# Tuning a minibinder against an AsnC/Lrp ligand binding domain

The starting design is an 83-residue helical minibinder that rests its first and fourth helices on a helix and a neighbouring strand of its target. That target, possibly one domain of a larger chain, is a transcription regulator AsnC/Lrp ligand binding domain-containing protein from the Terrabacteria group.

Target sequence: MRATSRGPDSSPPNSLAMAEAAYLLIALDRSTPMAVAREVRKVPGVVDAHVTMGDFDVIALVEHVETKGFPTVAAAVQRIEGVSKVVTCVVVNP

Starting design: SEDREEIKGYLIILKNNAEAQGDPELRERAERALEALARGDDEEVRRLAREALEALARARRSGGSPAQVRFLRDVIEFLLDRL

A model of the two together, with the target as the first chain:
């Protein structure tokens, strides 16, 4: 019986609510959205990125210890070949 | 220079976010700063950026979204650091 044991359930001890989050809404001027999403995922601070339908082609989730990191991540994404616009939506937590 | 490319990049970020947020004054100011940068008028870029900072400070006192105001302030400060 393992009801009192916490060994296998090793949640990170530092799952801090202090991490800041933003979504990047990414428009492309040329159509290779899967390739761009892969490049976006390589940018430090990007947790994940997905091809989407609608007014934007890729949406990315960014996490950083402080909001001062977001301009740097947005600028790096903006420099990726094929990206025409990046809009940064900082997550507002209640 | 590489600084001027970075300044241009931050002004584009400012313009696109201002447009998305429905802030036509900030969008127009960012566009004017891009035009000034293109003609080498660094004093005008700096003036427009400082005016944008002052406008953001007033918006925060008026109850604007703190997180988004902070992001825009950081963008402007990053570009000013490179002028």
């Amino acid at each position: 019986m393992r009801a009192t044991s916490r060994g296998p359930d090793s949640s990170p001890p530092n799952s801090l609510a202090m991490a800041e989050a933003a979504y990047l809404l990414i428009a492309l001027d040329r159509s290779t959205p899967m390739a761009v999403a892969r490049e976006v995922r390589k940018v430090p601070g990007v947790v994940d990125a997905h091809v989407t339908m609608g007014d934007f082609d890729v949406i990315a989730l960014v996490e950083h210890v402080e909001t001062k990191g977001f301009p740097t991540v947005a600028a790096a994404v903006q420099r990726i070949e094929g990206v025409s616009k990046v809009v940064t939506c900082v997550v507002v937590n209640p | 220079s590489e600084d001027r490319e970075e300044i241009k990049g931050y002004l584009i970020i400012l313009k696109n976010n201002a447009e998305a947020q429905g802030d036509p004054e900030l969008r127009e100011r960012a566009e004017r700063a891009l035009e000034a940068l293109a003609r080498g008028d660094d004093e005008e870029v700096r003036r427009l950026a400082r005016e944008a900072l002052e406008a953001l400070a007033r918006a925060r006192r008026s109850g604007g979204s703190p997180a988004q105001v902070r992001f825009l302030r950081d963008v402007i400060e990053f570009l000013l650091d490179r002028l």

Every structure and binding outcome here is computed, and nothing is measured.

On binder helix 1, G9, Y10, I12 and I13 meet the target helix between P71 and Q78, while N16, N17 and A20 reach the target strand at K85, V87 and T88. On binder helix 4, A67, Q68 and F71 gather around target V90, and D74, V75 and F78 lie by target K68 and P71.

Each step makes one or more replacements in the baseline, the best binder so far.

## Step 1: D3R

Problem: Binder D3, on helix 1, has no steady target contact. Would dropping D3R mean missing a better binder?

Solution: No, predicted binding is about the same. Arginine finds no lasting partner either, which probably explains why reversing the charge matters little. The starting design remains the baseline.

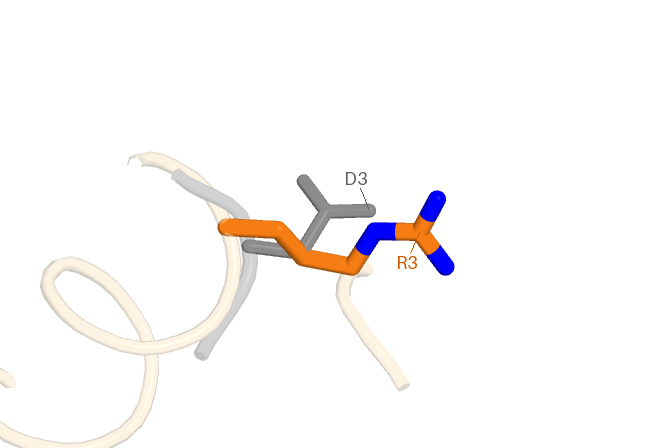
D3R has no target residue near enough to draw; close-ups show the old side chain gray, the new one orange and target residues blue. Dashes in these pictures mark polar contacts in a single prediction; some don't hold up in repeat predictions, and the text doesn't count them.

## Step 2: A67V

Problem: Binder A67, on helix 4, rests against target V90. Would A67V be worth keeping?

Solution: Not especially; computed binding barely changes, so A67 stays. Valine also reaches target V92, but binder Q68 loses its hydrogen bond to the V90 backbone. Extra bulk at this edge seems to add little.

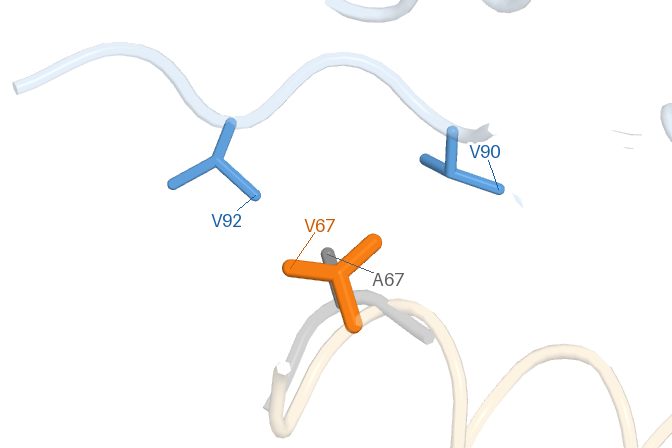
A67V with target V90 and V92.

## Step 3: E2R/Q68D

Problem: Binder E2, on helix 1, makes no lasting contact, while Q68, on helix 4, hydrogen-bonds to the backbone of target T88 and V90. Does E2R/Q68D bind more poorly, as a colleague thinks?

Solution: No, it is predicted to bind more strongly and becomes the baseline. Neither new residue holds the target steadily, but binder R70 gains a hydrogen bond to target T67. Helix 4 may settle more favorably, though neither replacement can be credited alone.

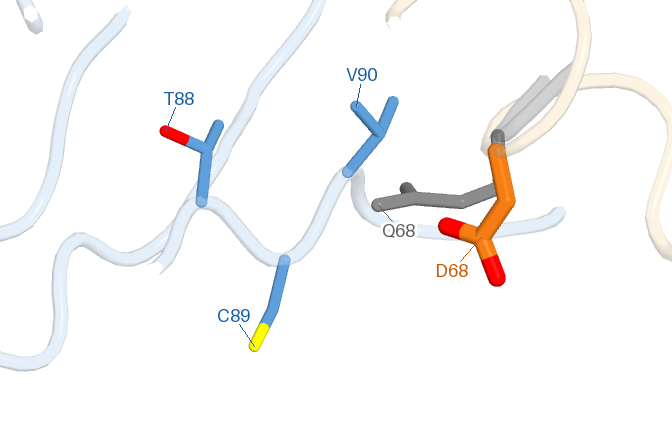
Q68D with target T88, C89 and V90.

## Step 4: F71Y/F78Y

Problem: On helix 4, binder F71 nestles among target F70, P71, T88 and V90, and binder F78 touches P71. Is F71Y/F78Y worth it?

Solution: Probably not; binding is predicted to fall sharply, and both phenylalanines stay. No reliable bound arrangement emerges. Burying a hydroxyl in the largely nonpolar site around binder position 71 could be costly, but the replacements are not separated.

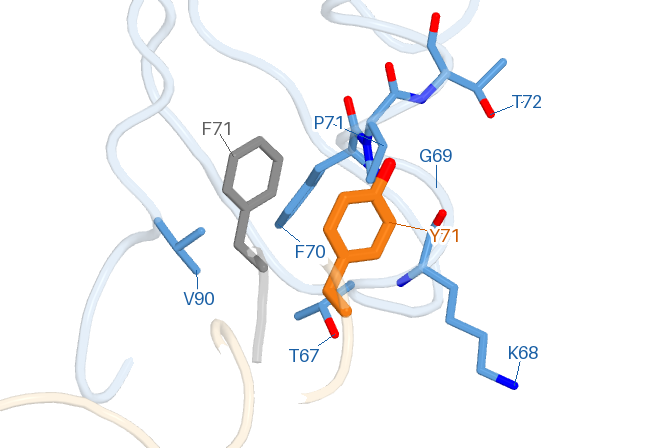
F71Y, laid onto the earlier design's pose, with target residues including F70, P71 and V90.

## Step 5: Y10F

Problem: Binder Y10, on helix 1, lies against target P71. Does Y10F improve or worsen binding?

Solution: Neither; the prediction is neutral, and Y10 stays. Phenylalanine keeps the proline contact, suggesting that the ring matters more than its hydroxyl.

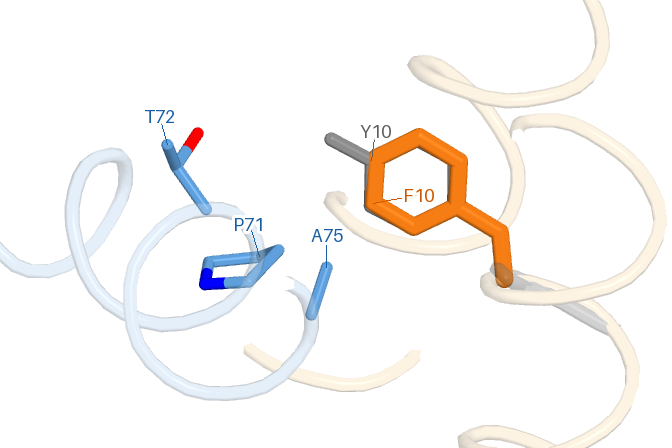
Y10F with target P71, T72 and A75.

## Step 6: I13V

Problem: Binder I13, on helix 1, covers target A74 and A75. Would skipping I13V mean missing an improvement?

Solution: No, drop it; predicted binding declines steeply. Valine still touches both alanines, and binder Y10 gains a hydrogen bond to target T72 and contact with A75. However, the backbone of binder G9 loses its hydrogen bond to target Q78. This baseline may have too little packing nearby to spare even one carbon.

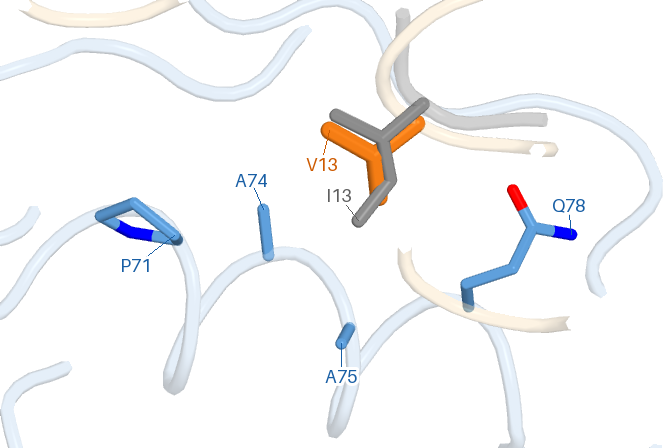
I13V with target P71, A74, A75 and Q78.

## Step 7: Y10N

Problem: The ring of binder Y10 leans on target P71. If Y10N were adopted, would it be worth keeping?

Solution: No, modelled binding is far worse, and the binder cannot be placed with confidence. Aromatic rings pair well with proline, and small, polar asparagine probably cannot supply that surface.

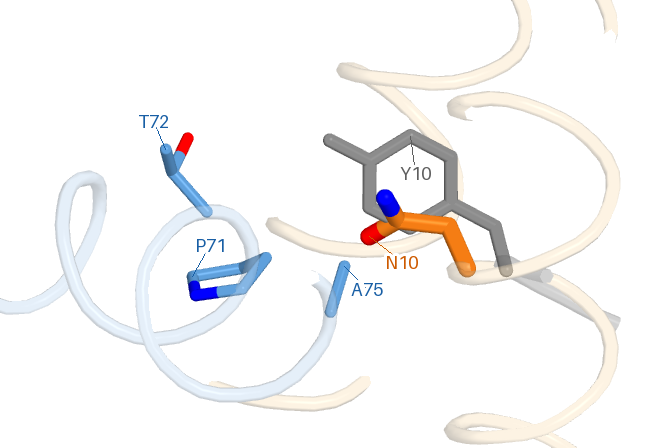
Y10N with target P71, T72 and A75.

## Step 8: N16W/A67Y

Problem: Binder N16, on helix 1, touches target K85, and binder A67 touches target V90. Is a colleague right that N16W/A67Y weakens binding?

Solution: Yes, the predicted loss is large, so the pair is discarded. There is no trustworthy complex to inspect. Either bulky ring might crowd the target strand.

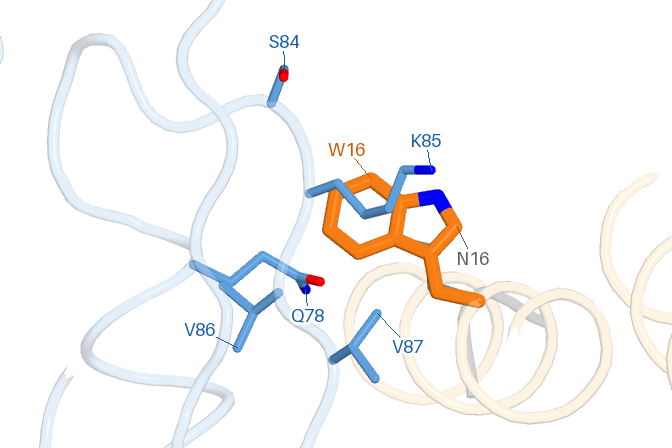
N16W, laid onto the earlier design's pose, with target Q78 and S84 through V87.

## Step 9: E19K

Problem: Binder E19, on helix 1, only grazes target K85. I'm thinking about E19K. Worth it?

Solution: Probably not; a large fall in binding is expected, and E19 stays. Lysine makes no steady contact, and target Q78 loses both its hydrogen bond with binder G9 and its packing with binder I12. Turning a negative charge positive near K85 may push helix 1 out of place, since charges act without close contact.

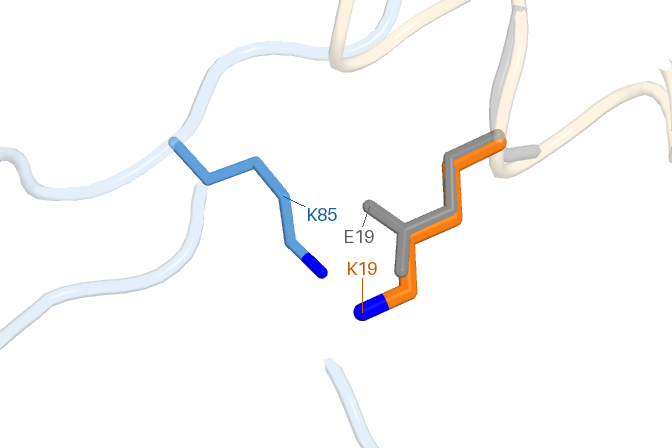
E19K with target K85.

## Step 10: N16D

Problem: Binder N16 sits against target K85. Can you tell me whether N16D helps or hurts?

Solution: It hurts predicted binding badly and is set aside. No dependable pose forms, despite the prospect of pairing an acid with lysine, so the cause is uncertain. The site may need a compact, neutral side chain.

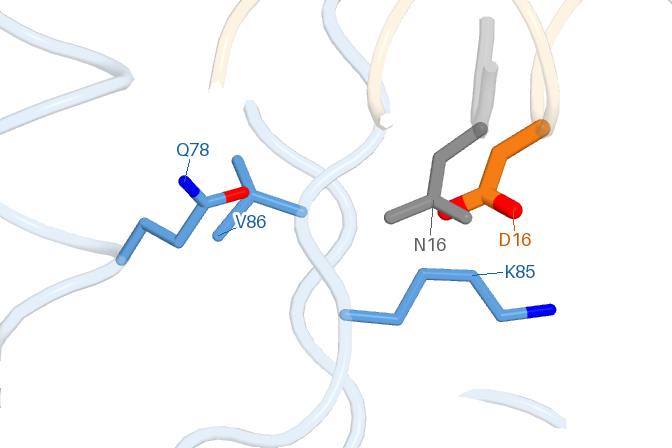
N16D, laid onto the earlier design's pose, with target Q78, K85 and V86.

## Step 11: N17E/A20F

Problem: On helix 1, binder N17 touches target T88 and hydrogen-bonds to its backbone, while binder A20 meets target V87. Would dropping N17E/A20F cost me a better binder?

Solution: No, drop it; computed binding is much weaker. Glutamate keeps the T88 interactions and adds V87, and phenylalanine reaches target L25, F56 and V87. Yet the hydrogen bonds from binder G9 to target Q78 and binder R70 to target T67 vanish. The local gains may come at the price of tilting the binder.

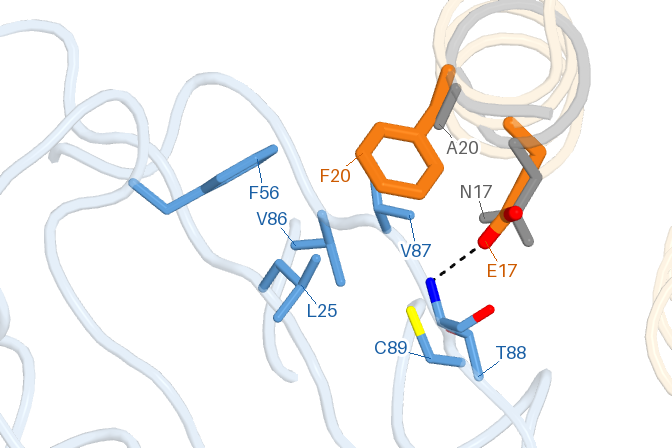
N17E/A20F with target residues including L25, F56, V87 and T88.

## Step 12: G9A

Problem: Binder G9, on helix 1, hydrogen-bonds through its backbone to target Q78. Would G9A be worth adopting?

Solution: Yes, predicted binding improves, and G9A joins E2R/Q68D in the baseline. In place of that hydrogen bond, alanine fits against target A75, Q78 and R79. Binder Y10 also picks up target A75, and binder I13 picks up Q78. The methyl group probably fills a small gap, and alanine favors a helix more than glycine does.

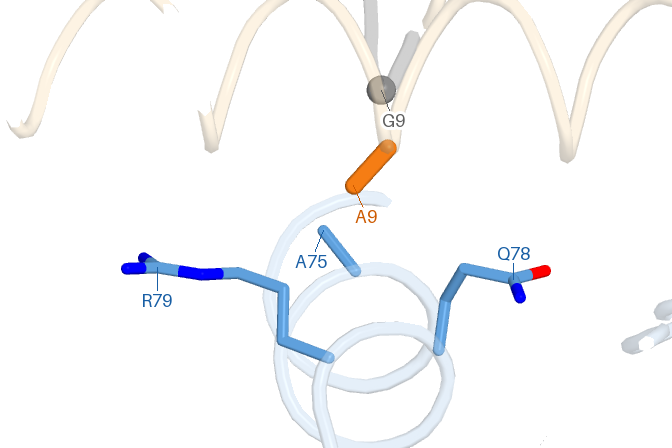
G9A with target A75, Q78 and R79.

## Step 13: F71M

Problem: Binder F71 is surrounded by target F70, P71, T88 and V90. My colleague expects F71M to bind more poorly. Do you agree?

Solution: Yes, it is predicted to be far worse, with no convincing docked structure, so F71 stays. Methionine is nonpolar but flexible, and this site seems to need the flat, rigid ring.

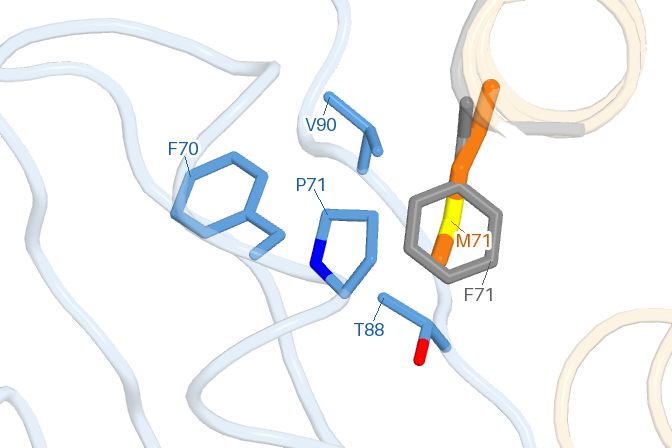
F71M with target F70, P71, T88 and V90.

## Step 14: Y10F/V75T

Problem: Binder Y10 now contacts target P71 and A75, and binder V75, on helix 4, also meets P71. Is Y10F/V75T worthwhile?

Solution: Not for binding; little change is expected, and the baseline stands. Both new residues preserve those contacts, and binder F78 settles against target K68. Threonine has valine's branched shape, which may be enough here.

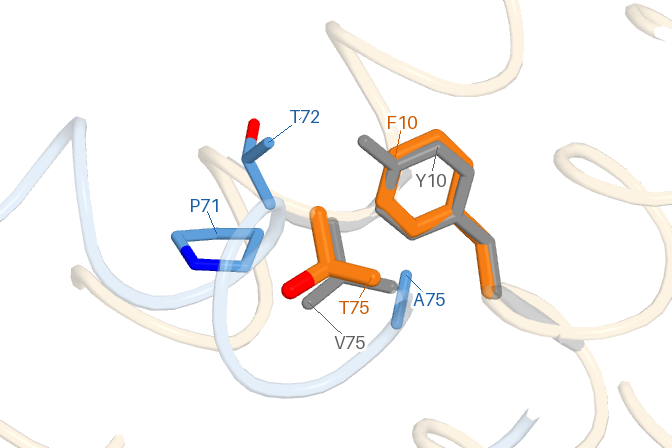
Y10F/V75T with target P71, T72 and A75.

## Step 15: Y10F

Problem: With A9 in place, binder Y10 spans target P71 and A75. Does Y10F alone improve or worsen binding?

Solution: Neither; it is again modelled as neutral and is not carried forward. Both contacts persist, further evidence that the hydroxyl is dispensable.

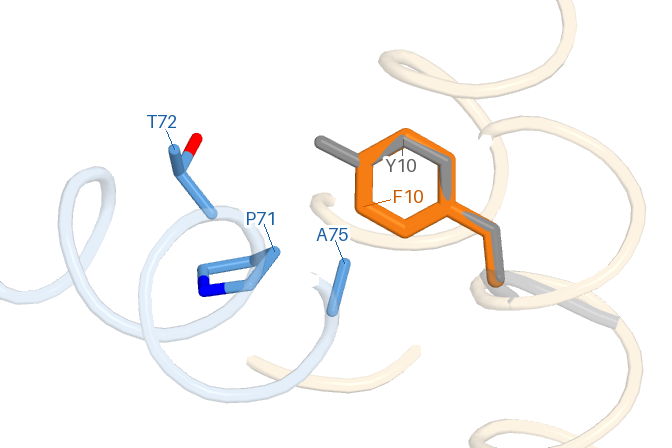
Y10F with target P71, T72 and A75.

## Step 16: F78L

Problem: Binder F78, on helix 4, just brushes target K68, P71 and T72. Would leaving out F78L mean missing a gain?

Solution: No, predicted binding is similar, so F78 stays. Leucine presses on K68 and P71, and binder E77 forms a salt bridge with target K68. These contacts may be too exposed to water to add much.

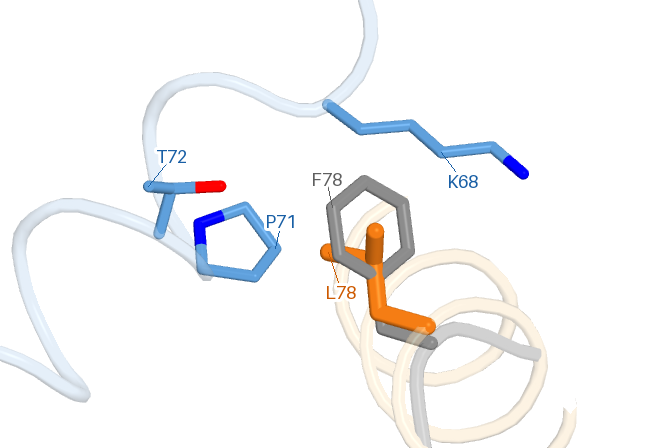
F78L with target K68, P71 and T72.

## Step 17: I13V

Problem: Binder I13 now touches target A74, A75 and Q78. Would I13V be worth keeping on this baseline?

Solution: Not especially; computed binding hardly moves, and I13 stays. Valine retains only A74, while binder Y10 gains target T72 and binder F78 gains target K68. The same replacement is very costly in step 6, and the baselines differ only by G9A, so alanine's packing plausibly cushions the loss.

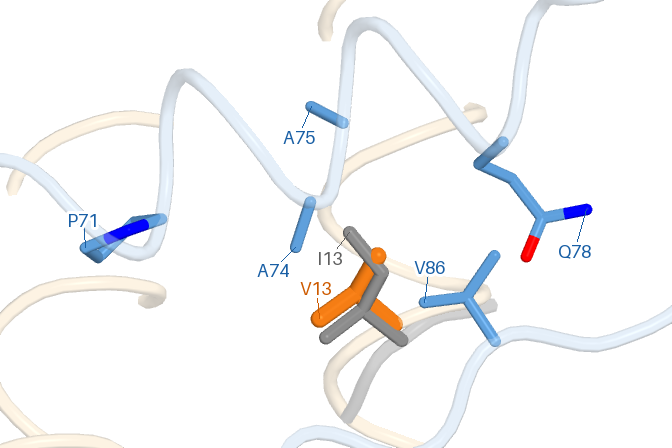
I13V with target P71, A74, A75, Q78 and V86.

## Step 18: D68S/F71V

Problem: Binder D68 skims target V90, while binder F71 fills the space between target F70, P71, T88 and V90. Is D68S/F71V a poorer binder, as my colleague suspects?

Solution: Yes, the prediction is much poorer, no reliable pose emerges, and the pair is dropped. Valine is probably too short to replace the ring, consistent with the result for F71M, although D68S may contribute.

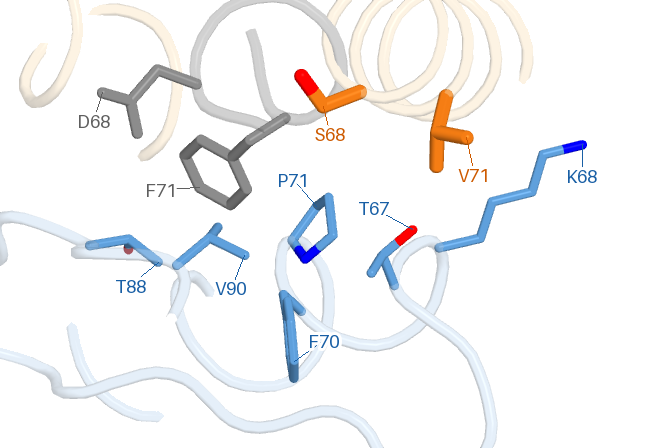
D68S/F71V, laid onto the earlier design's pose, with target residues including F70, P71, T88 and V90.

## Step 19: L37H

Problem: Binder L37, on helix 2, has no lasting contact with the target. Is L37H worth a try?

Solution: Not for binding; no real change is expected, and L37 stays. Histidine also remains off the interface. Binder E77 gains a salt bridge with target K68 and binder F78 leans on that lysine, again without predicted benefit.

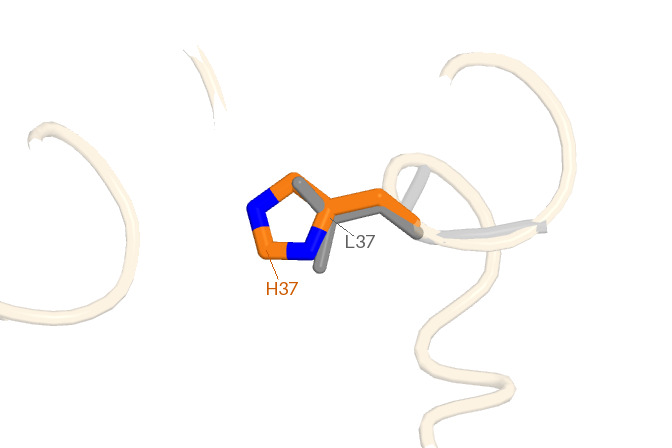
L37H, with no target residue near enough to draw.

## The resulting design

The best design is E2R/G9A/Q68D. It is predicted to bind better than the start, and its interface is modelled with confidence.

Final sequence: SRDREEIKAYLIILKNNAEAQGDPELRERAERALEALARGDDEEVRRLAREALEALARARRSGGSPADVRFLRDVIEFLLDRL

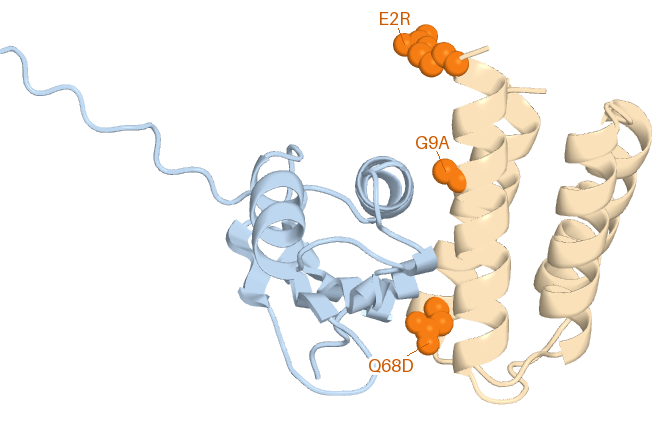
The whole final complex, with the target pale blue, the binder pale orange and side chains that differ from the start as orange spheres.

## What this target wants

On binder helix 4, the predictions favor phenylalanine at 71, bridging the target helix at F70 and P71 and the target strand at T88 and V90. Every variant lacking it fares far worse, though only F71M isolates the position. Binder A67 and V75 supply flanking contacts, and valine at 67, threonine at 75 (tested with Y10F) and leucine at 78 are tolerated. E2R and Q68D are supported only as a pair.

On binder helix 1, the predictions favor close packing against the target helix: alanine over glycine at 9, tyrosine or phenylalanine at 10, and isoleucine at 13, where valine suffices only with A9. Binder I12 adds contact with target Q78. Toward the target strand, they favor retaining the binder's neutral N16, its acidic E19 near target K85, and the combination of small A20 with N17, which hydrogen-bonds to the target T88 backbone.

The predictions argue against removing the rings at binder positions 10 and 71, placing aspartate at 16 or lysine at 19, and adding the bulkier pairs N16W/A67Y or N17E/A20F. Extra contacts at the rim, around target K68 or V92, bring no predicted gain, so the snug fit along the target helix and strand takes priority.